Target, the ribonuclease VapC: MFIDASAVIASLTGEPEAEIVGAKIDAARTAFAVSPVSLLETVANLARILREDHDTAHARVQEFLRVLDARTVSITPEIGMTAIAAHARYGKGRGHKARLNLGDCFAYACAKQLRVPLLCVGDDFIHTDVKVA

Starting minibinder, 82 residues: MTLLEKERRGEATPEEMERLFEIKAELLERGAPHMTPEEARRALRRGALEALQSIVRNPKGFSEKERERIYRKFDELAERIQ

Predicted complex (target, then binder):
């Protein structure tokens, strides 16, 4: 299962979606993965939301990843090509309902290349062909 | 129960949080023989995730050492379940 930044943030901040994210983590049949791009996005947003410095927010995210035994996957050239294709089809400003930003395109690409469901919050990905968890 | 209520309100001290999650780890350990290994791992992960969420929710903030002591309850249990 690839974990989008939106799901990590919701889980850690206790947003209404935290219970749903927790249930999906419990039901997971694959190992957990994140990417360097999703990690940066998570840390930056968490620092802003919690009004913490990046080192503190990073430590909280690392503790979350340890609890899940999640691995950080590399952004390969193949993932980059898949993210470019995702942006062309689903990207913000392309007239598509999905309206994926750059971080979303990489989350999509990682989930597709790993052949795993994408764990996310919100409705950006439901309009794409990615398997949502 | 005041520990659980204090935790829900973000009012638990680090010592109270350690005690709360020690109790939760003990209950999980007693239940583990009645679970598959996969069920026990999921319950352990859920308990550790609850502790992490609880720490973030606390407005006083906890030091890295205090957080480590709380998480240790689950790390120790994970070793025994394997």
């Amino acid at each position: 299962m690839f974990i989008d930044a939106s799901a990590v943030i919701a889980s850690l901040t206790g947003e209404p979606e935290a219970e749903i994210v927790g249930a999906k983590i419990d039901a997971a049949r694959t190992a957990f993965a994140v990417s360097p791009v999703s990690l940066l996005e998570t840390v930056a947003n968490l620092a802003r939301i919690l009004r913490e410095d990046h080192d503190t927010a990073h430590a909280r995210v690392q503790e979350f990843l340890r609890v899940l035994d999640a691995r950080t996957v590399s952004i390969t050239p193949e993932i980059g090509m898949t993210a470019i294709a995702a942006h062309a089809r689903y990207g913000k400003g392309r007239g598509h309902k999905a309206r994926l930003n750059l971080g979303d395109c990489f989350a999509y690409a990682c989930a597709k290349q790993l052949r795993v469901p994408l764990l996310c919050v919100g409705d950006d990905f439901i309009h794409t062909d990615v398997k949502v968890a | 129960m005041t520990l659980l209520e204090k935790e829900r309100r973000g009012e638990a001290t680090p010592e109270e949080m350690e005690r709360l999650f020690e109790i939760k780890a003990e209950l999980l350990e007693r239940g583990a023989p009645h679970m598959t290994p996969e069920e026990a791992r999921r319950a352990l992960r859920r308990g550790a995730l609850e502790a992490l969420q609880s720490i973030v929710r606390n407005p006083k903030g906890f030091s890295e050492k205090e957080r480590e002591r709380i998480y240790r309850k689950f790390d120790e249990l994970a070793e025994r379940i394997q």

The site on VapC is largely helical, with a nonpolar patch (Leu12, Ile25, Phe32, Leu50, Phe64, Val67, Leu68) accompanied by the charged Asp26, Arg60, Glu63 and Arg66. The starting binder lays its third helix along the patch, while its fourth helix meets target Glu63 and Arg66.

All structures and effects on binding here are a prediction model's presumably reasonable guesses, not measurements. Each variant is made from the best design so far, called the parent, and compared with it.

If I had to sum up the prediction for R42E+A48L, it would be "far worse". In the parent's third helix, Arg42 grazes target Asp26 and Ala48 rests against target Val67. The variant cannot be placed reliably on the target. Glutamate may repel Asp26, or leucine may crowd Val67, but the two effects cannot be separated.

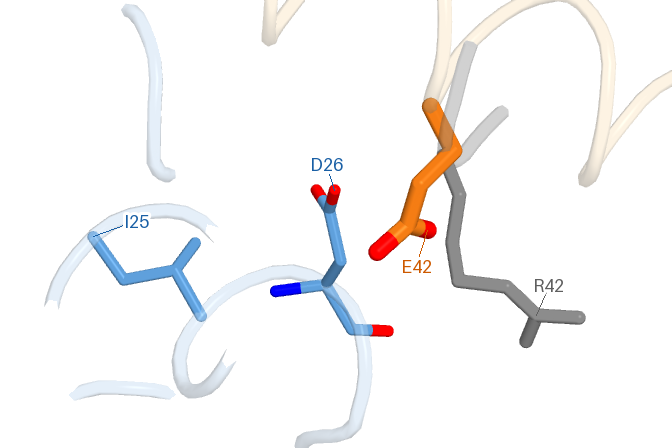
R42E near target Ile25 and Asp26, with the variant laid onto the parent's pose, the old side chain gray, the new one orange and target residues blue. Here and below, any dashes link polar atoms that lie close in one sampled model; the text goes by what most predictions agree on, which may be fewer bonds.

Next comes D75H, and the result is predicted to be a looser binder than the parent. Asp75, in the binder's fourth helix, forms a salt bridge with target Arg66, whereas histidine makes no lasting contact. A mostly neutral ring is probably a poor replacement for a carboxylate beside arginine.

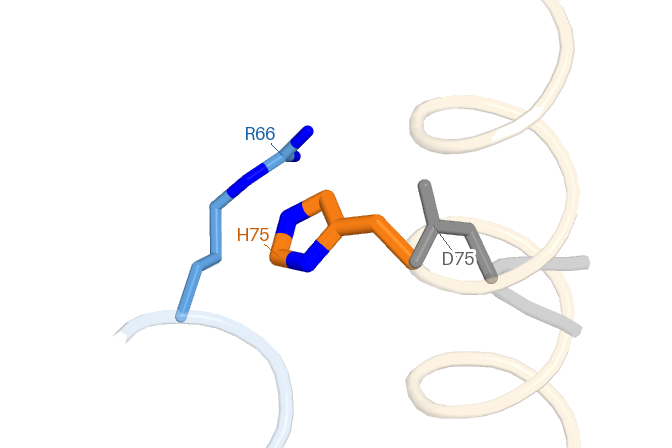
D75H, shown with target Arg66.

In the R46F variant, the binder's modelled hold on the target is much weaker. Arg46 of the third helix pairs with target Asp26, and with phenylalanine there, no dependable complex emerges. The likely reason is that an uncharged aromatic ring cannot supply the salt bridge.

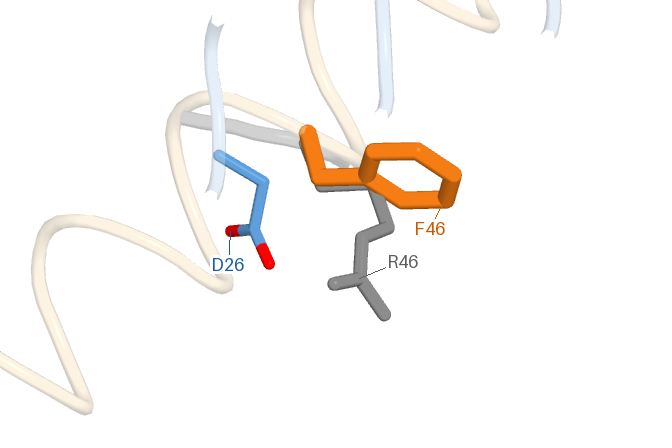
R46F, shown with target Asp26.

Per the model, binding after R42N moves upward. Where the binder's arginine only brushes target Asp26, asparagine sits against that residue and hydrogen bonds to its backbone. In this pose, the short amide seems better placed to reach the main chain. This variant becomes the parent.

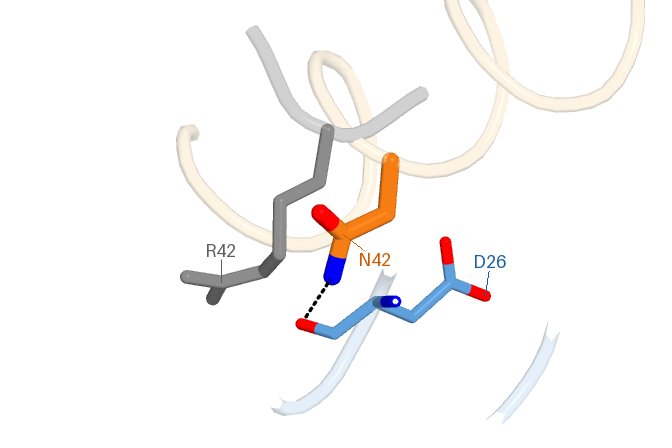
R42N, shown with target Asp26.

The N42H+R46Y pair severely compromises predicted affinity. It replaces both Asn42, with its new backbone bond, and Arg46, which in this parent forms salt bridges with target Glu19 and Asp26 and lies against Gly22. The variant has no trustworthy pose. The result echoes the earlier aromatic substitution at binder position 46, although His42 may contribute.

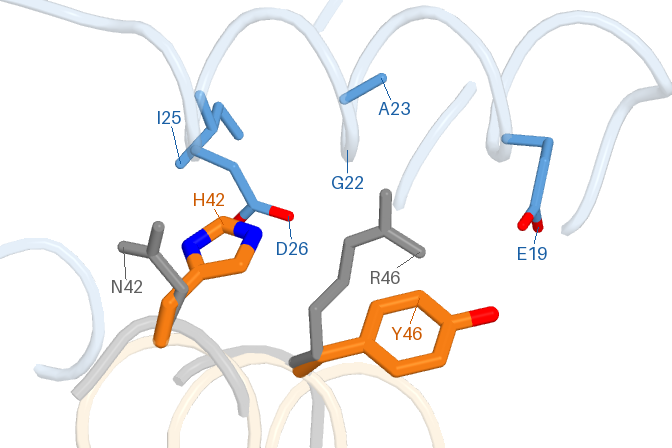
N42H+R46Y laid onto the parent's pose, with target Glu19, Gly22, Ala23, Ile25 and Asp26.

In a word, the forecast for E38S is "worse". Glu38, in the binder's third helix, makes only glancing contact with target Asp26, and serine makes none that persists. So small a change in contacts does not explain the loss.

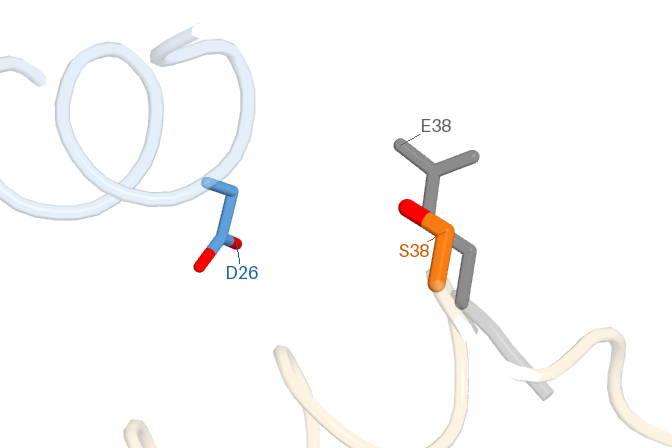
E38S, shown with target Asp26.

With L49E under evaluation, the model returns a far looser binder than the parent. Leu49 of the third helix nestles among target Phe64, Val67 and Leu68, while the glutamate variant finds no convincing placement. Burying a carboxylate among these side chains would strip away its water without offering a partner, which plausibly accounts for the result.

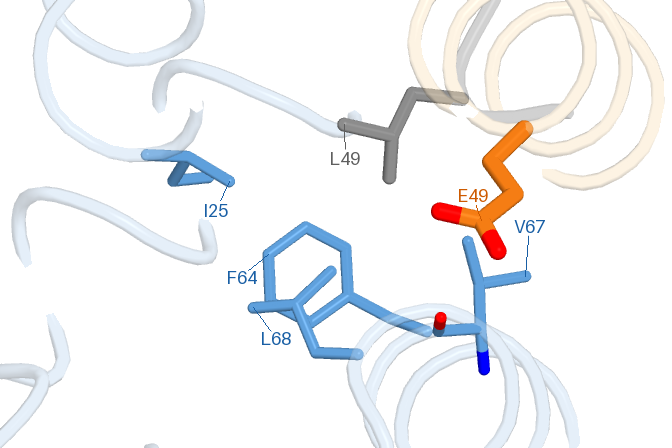
L49E laid onto the parent's pose, with target Ile25, Phe64, Val67 and Leu68.

In the V56E variant, the binder's grip is expected to be much weaker. Val56, further along the third helix, touches target Leu12, Leu50 and Arg60. Glutamate might seem a match for that arginine, but the model cannot dock the variant with confidence. The cost of putting a charge beside two leucines probably dominates.

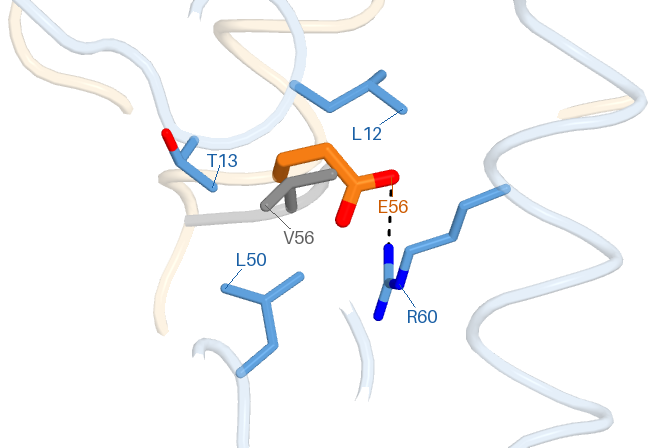
V56E, shown with target Leu12, Thr13, Leu50 and Arg60.

Computed binding after Y71R moves sharply downward. Tyr71 of the fourth helix leans on target Glu63. Arginine keeps that contact and adds a salt bridge, but also brings its positive charge close to target Arg66. Meanwhile, binder Arg67 loses its own bridge to Glu63, and binder Leu52 parts from target Val67. The new ion pair apparently just displaces an existing one while adding repulsion.

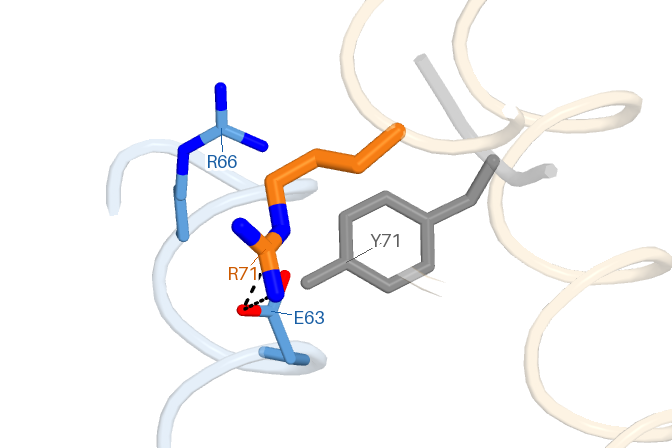
Y71R, shown with target Glu63 and Arg66.

The V56A substitution boosts predicted affinity. Of valine's target partners, alanine keeps Leu12 and gives up Leu50 and Arg60. Elsewhere, binder Pro59 now meets target Leu50, binder Leu49 reaches target Ile25, and binder Gln53 hydrogen bonds to the backbone of target Ala18. In exchange, binder Asn42 leaves target Asp26, and binder Arg45 stops packing against Ile25. The smaller side chain seems to let the helix settle differently, and this variant becomes the parent.

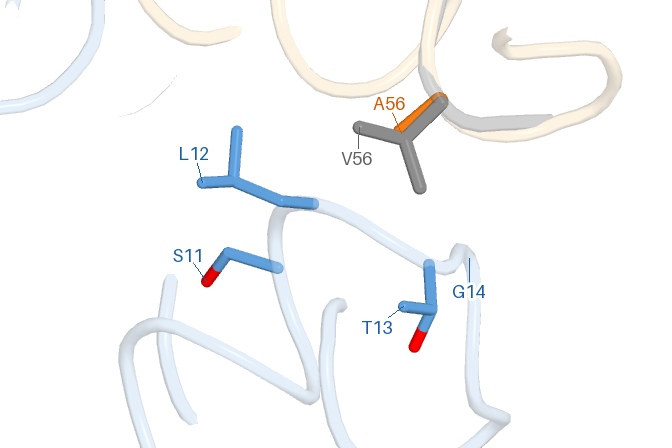
V56A with the old binder laid onto the new pose, beside target Ser11, Leu12, Thr13 and Gly14.

Summed up briefly, the prediction for K60Q is "much worse". Lys60, in the binder loop after the third helix, hydrogen bonds to the backbone of target Leu50, whereas glutamine holds no stable contact. Packing shifts along the helix, and binder Gln53 loses its bond to target Ala18. Lysine's reach may help secure this end of the interface.

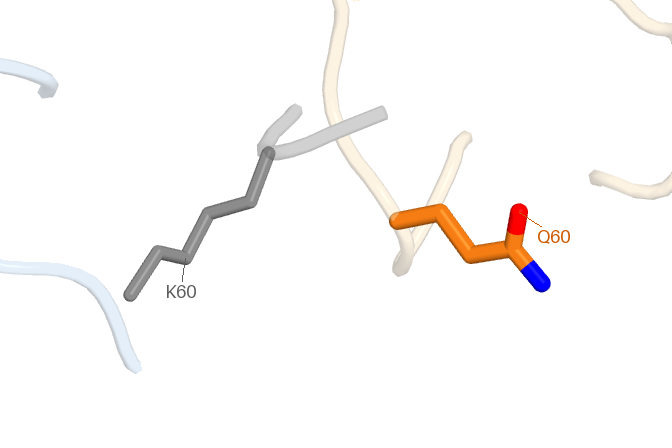
K60Q with the old binder laid onto the new pose and no target residue near enough to draw.

The next variant is F21V+N42R, and it is modelled as a tighter binder than the parent. Position 21, in the binder's second helix, has no consistent target contact with either side chain. Asn42 is disengaged in this parent, and the restored arginine hydrogen bonds to the backbone of target Asp26. Binder Leu49, Gln53 and Lys60 also gain packing against target Val67, Ala18 and Glu52, respectively. Arginine's length may suit the shifted pose, but neither substitution can be credited alone. Both are carried forward.

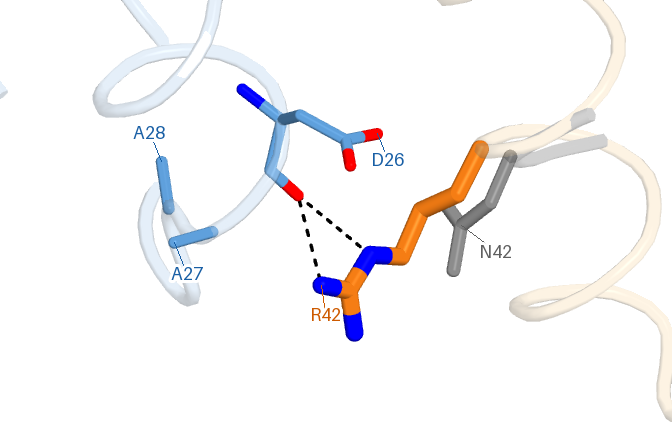
N42R, shown with target Asp26, Ala27 and Ala28.

In the R45Y variant, the predicted hold on the target is far weaker. Arg45 of the third helix lies against target Ile25 and Phe32 and hydrogen bonds to the Ile25 backbone. Tyrosine instead contacts target Phe32, Leu68 and Asp69, without that bond. Binder Lys60 also loses its bond to target Leu50. New contacts form elsewhere, but apparently cannot make up for these backbone anchors.

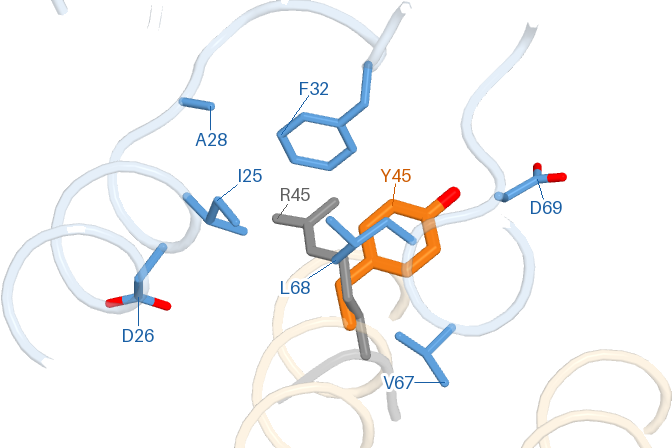
R45Y among target residues including Ile25, Phe32, Leu68 and Asp69.

Per the model, binding after A56I moves downward. The binder's alanine touches only target Leu12, while isoleucine also reaches Leu50 and Arg60, as valine does. However, binder Arg42 loses its bond to target Asp26, and binder Leu49 leaves target Gly22. Extra bulk here seems to buy local contacts at the expense of the whole helix's fit.

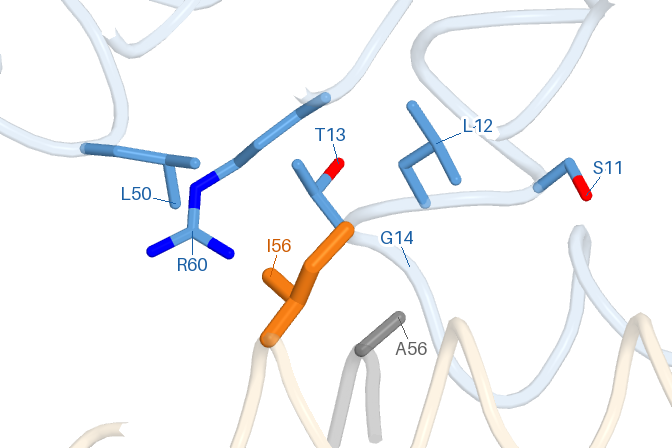
A56I among target residues including Leu12, Leu50 and Arg60.

The L52I substitution compromises expected affinity. Leu52 of the third helix fits against target Leu12, Phe64 and Val67, and isoleucine keeps only the latter two. Binder Leu49 and Tyr71 also lose touch with Val67. Since the two side chains are the same size, branching closer to the backbone is the likely problem.

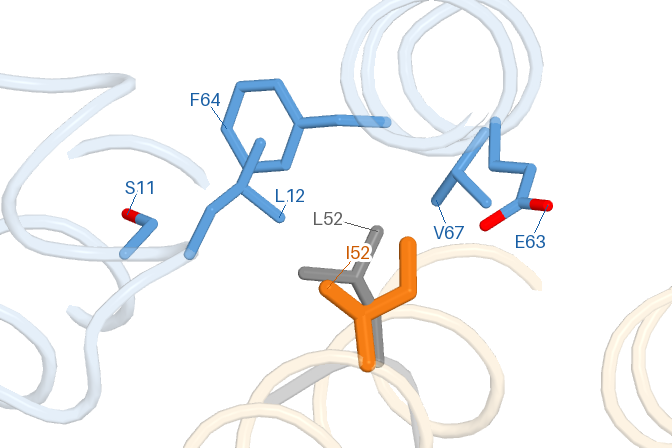
L52I, shown with target Ser11, Leu12, Glu63, Phe64 and Val67.

If I had to give the computed effect of E64S one word, it would be "neutral". Glu64 of the binder's fourth helix skims target Ala59, and serine has no regular partner. Binder Arg67 stops packing against target Arg60 at no evident cost, suggesting that these contacts are peripheral. The parent is retained.

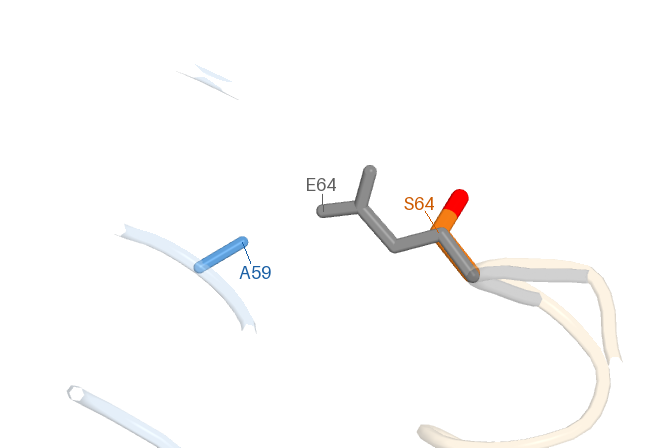
E64S, shown with target Ala59.

The best design overall is the one produced by F21V+N42R. Because position 42 has returned to arginine, it differs from the start only by F21V+V56A. It is predicted to bind far better than the start, with a confidently modelled interface.

Final minibinder: MTLLEKERRGEATPEEMERLVEIKAELLERGAPHMTPEEARRALRRGALEALQSIARNPKGFSEKERERIYRKFDELAERIQ

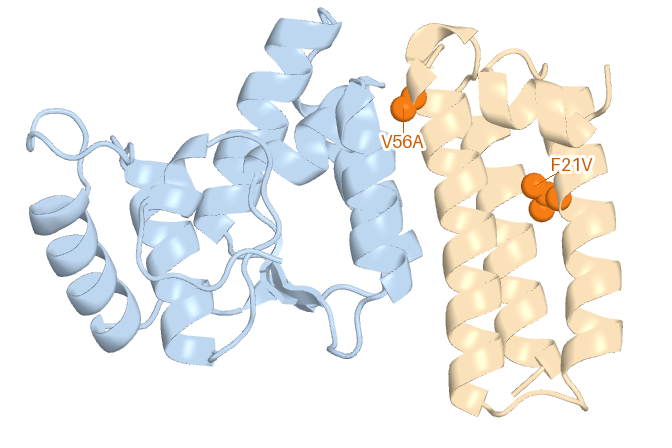
The final complex, with the target pale blue, the binder pale orange and side chains that differ from the start as orange spheres.

Against this target, the predictions favor a helix with a closely fitted nonpolar face. Binder Ala48, Leu49 and Leu52 together cover target Leu12, Gly22, Ile25, Phe64 and Val67. Leucine is preferred to isoleucine at binder position 52, and small alanine to valine or isoleucine at 56.

Around that face, they favor long polar side chains that reach the target's backbone, especially binder Arg45 to target Ile25 and binder Lys60 to target Leu50. Binder Gln53 and Arg42 add similar bonds, although the best choice at 42 may depend on the pose. Complementary charges complete the interface: binder Arg46 with target Asp26, binder Arg67 with target Glu63, and binder Glu68 and Asp75 with target Arg66. Binder Tyr71 supplies uncharged packing against target Glu63 and Val67, and binder Glu38 is worth keeping for reasons the contacts leave unclear.

On the binder, the predictions argue against acidic residues at 49 or 56, aromatic rings at 45 or 46, a positive charge at 71, and giving up Lys60 or Asp75.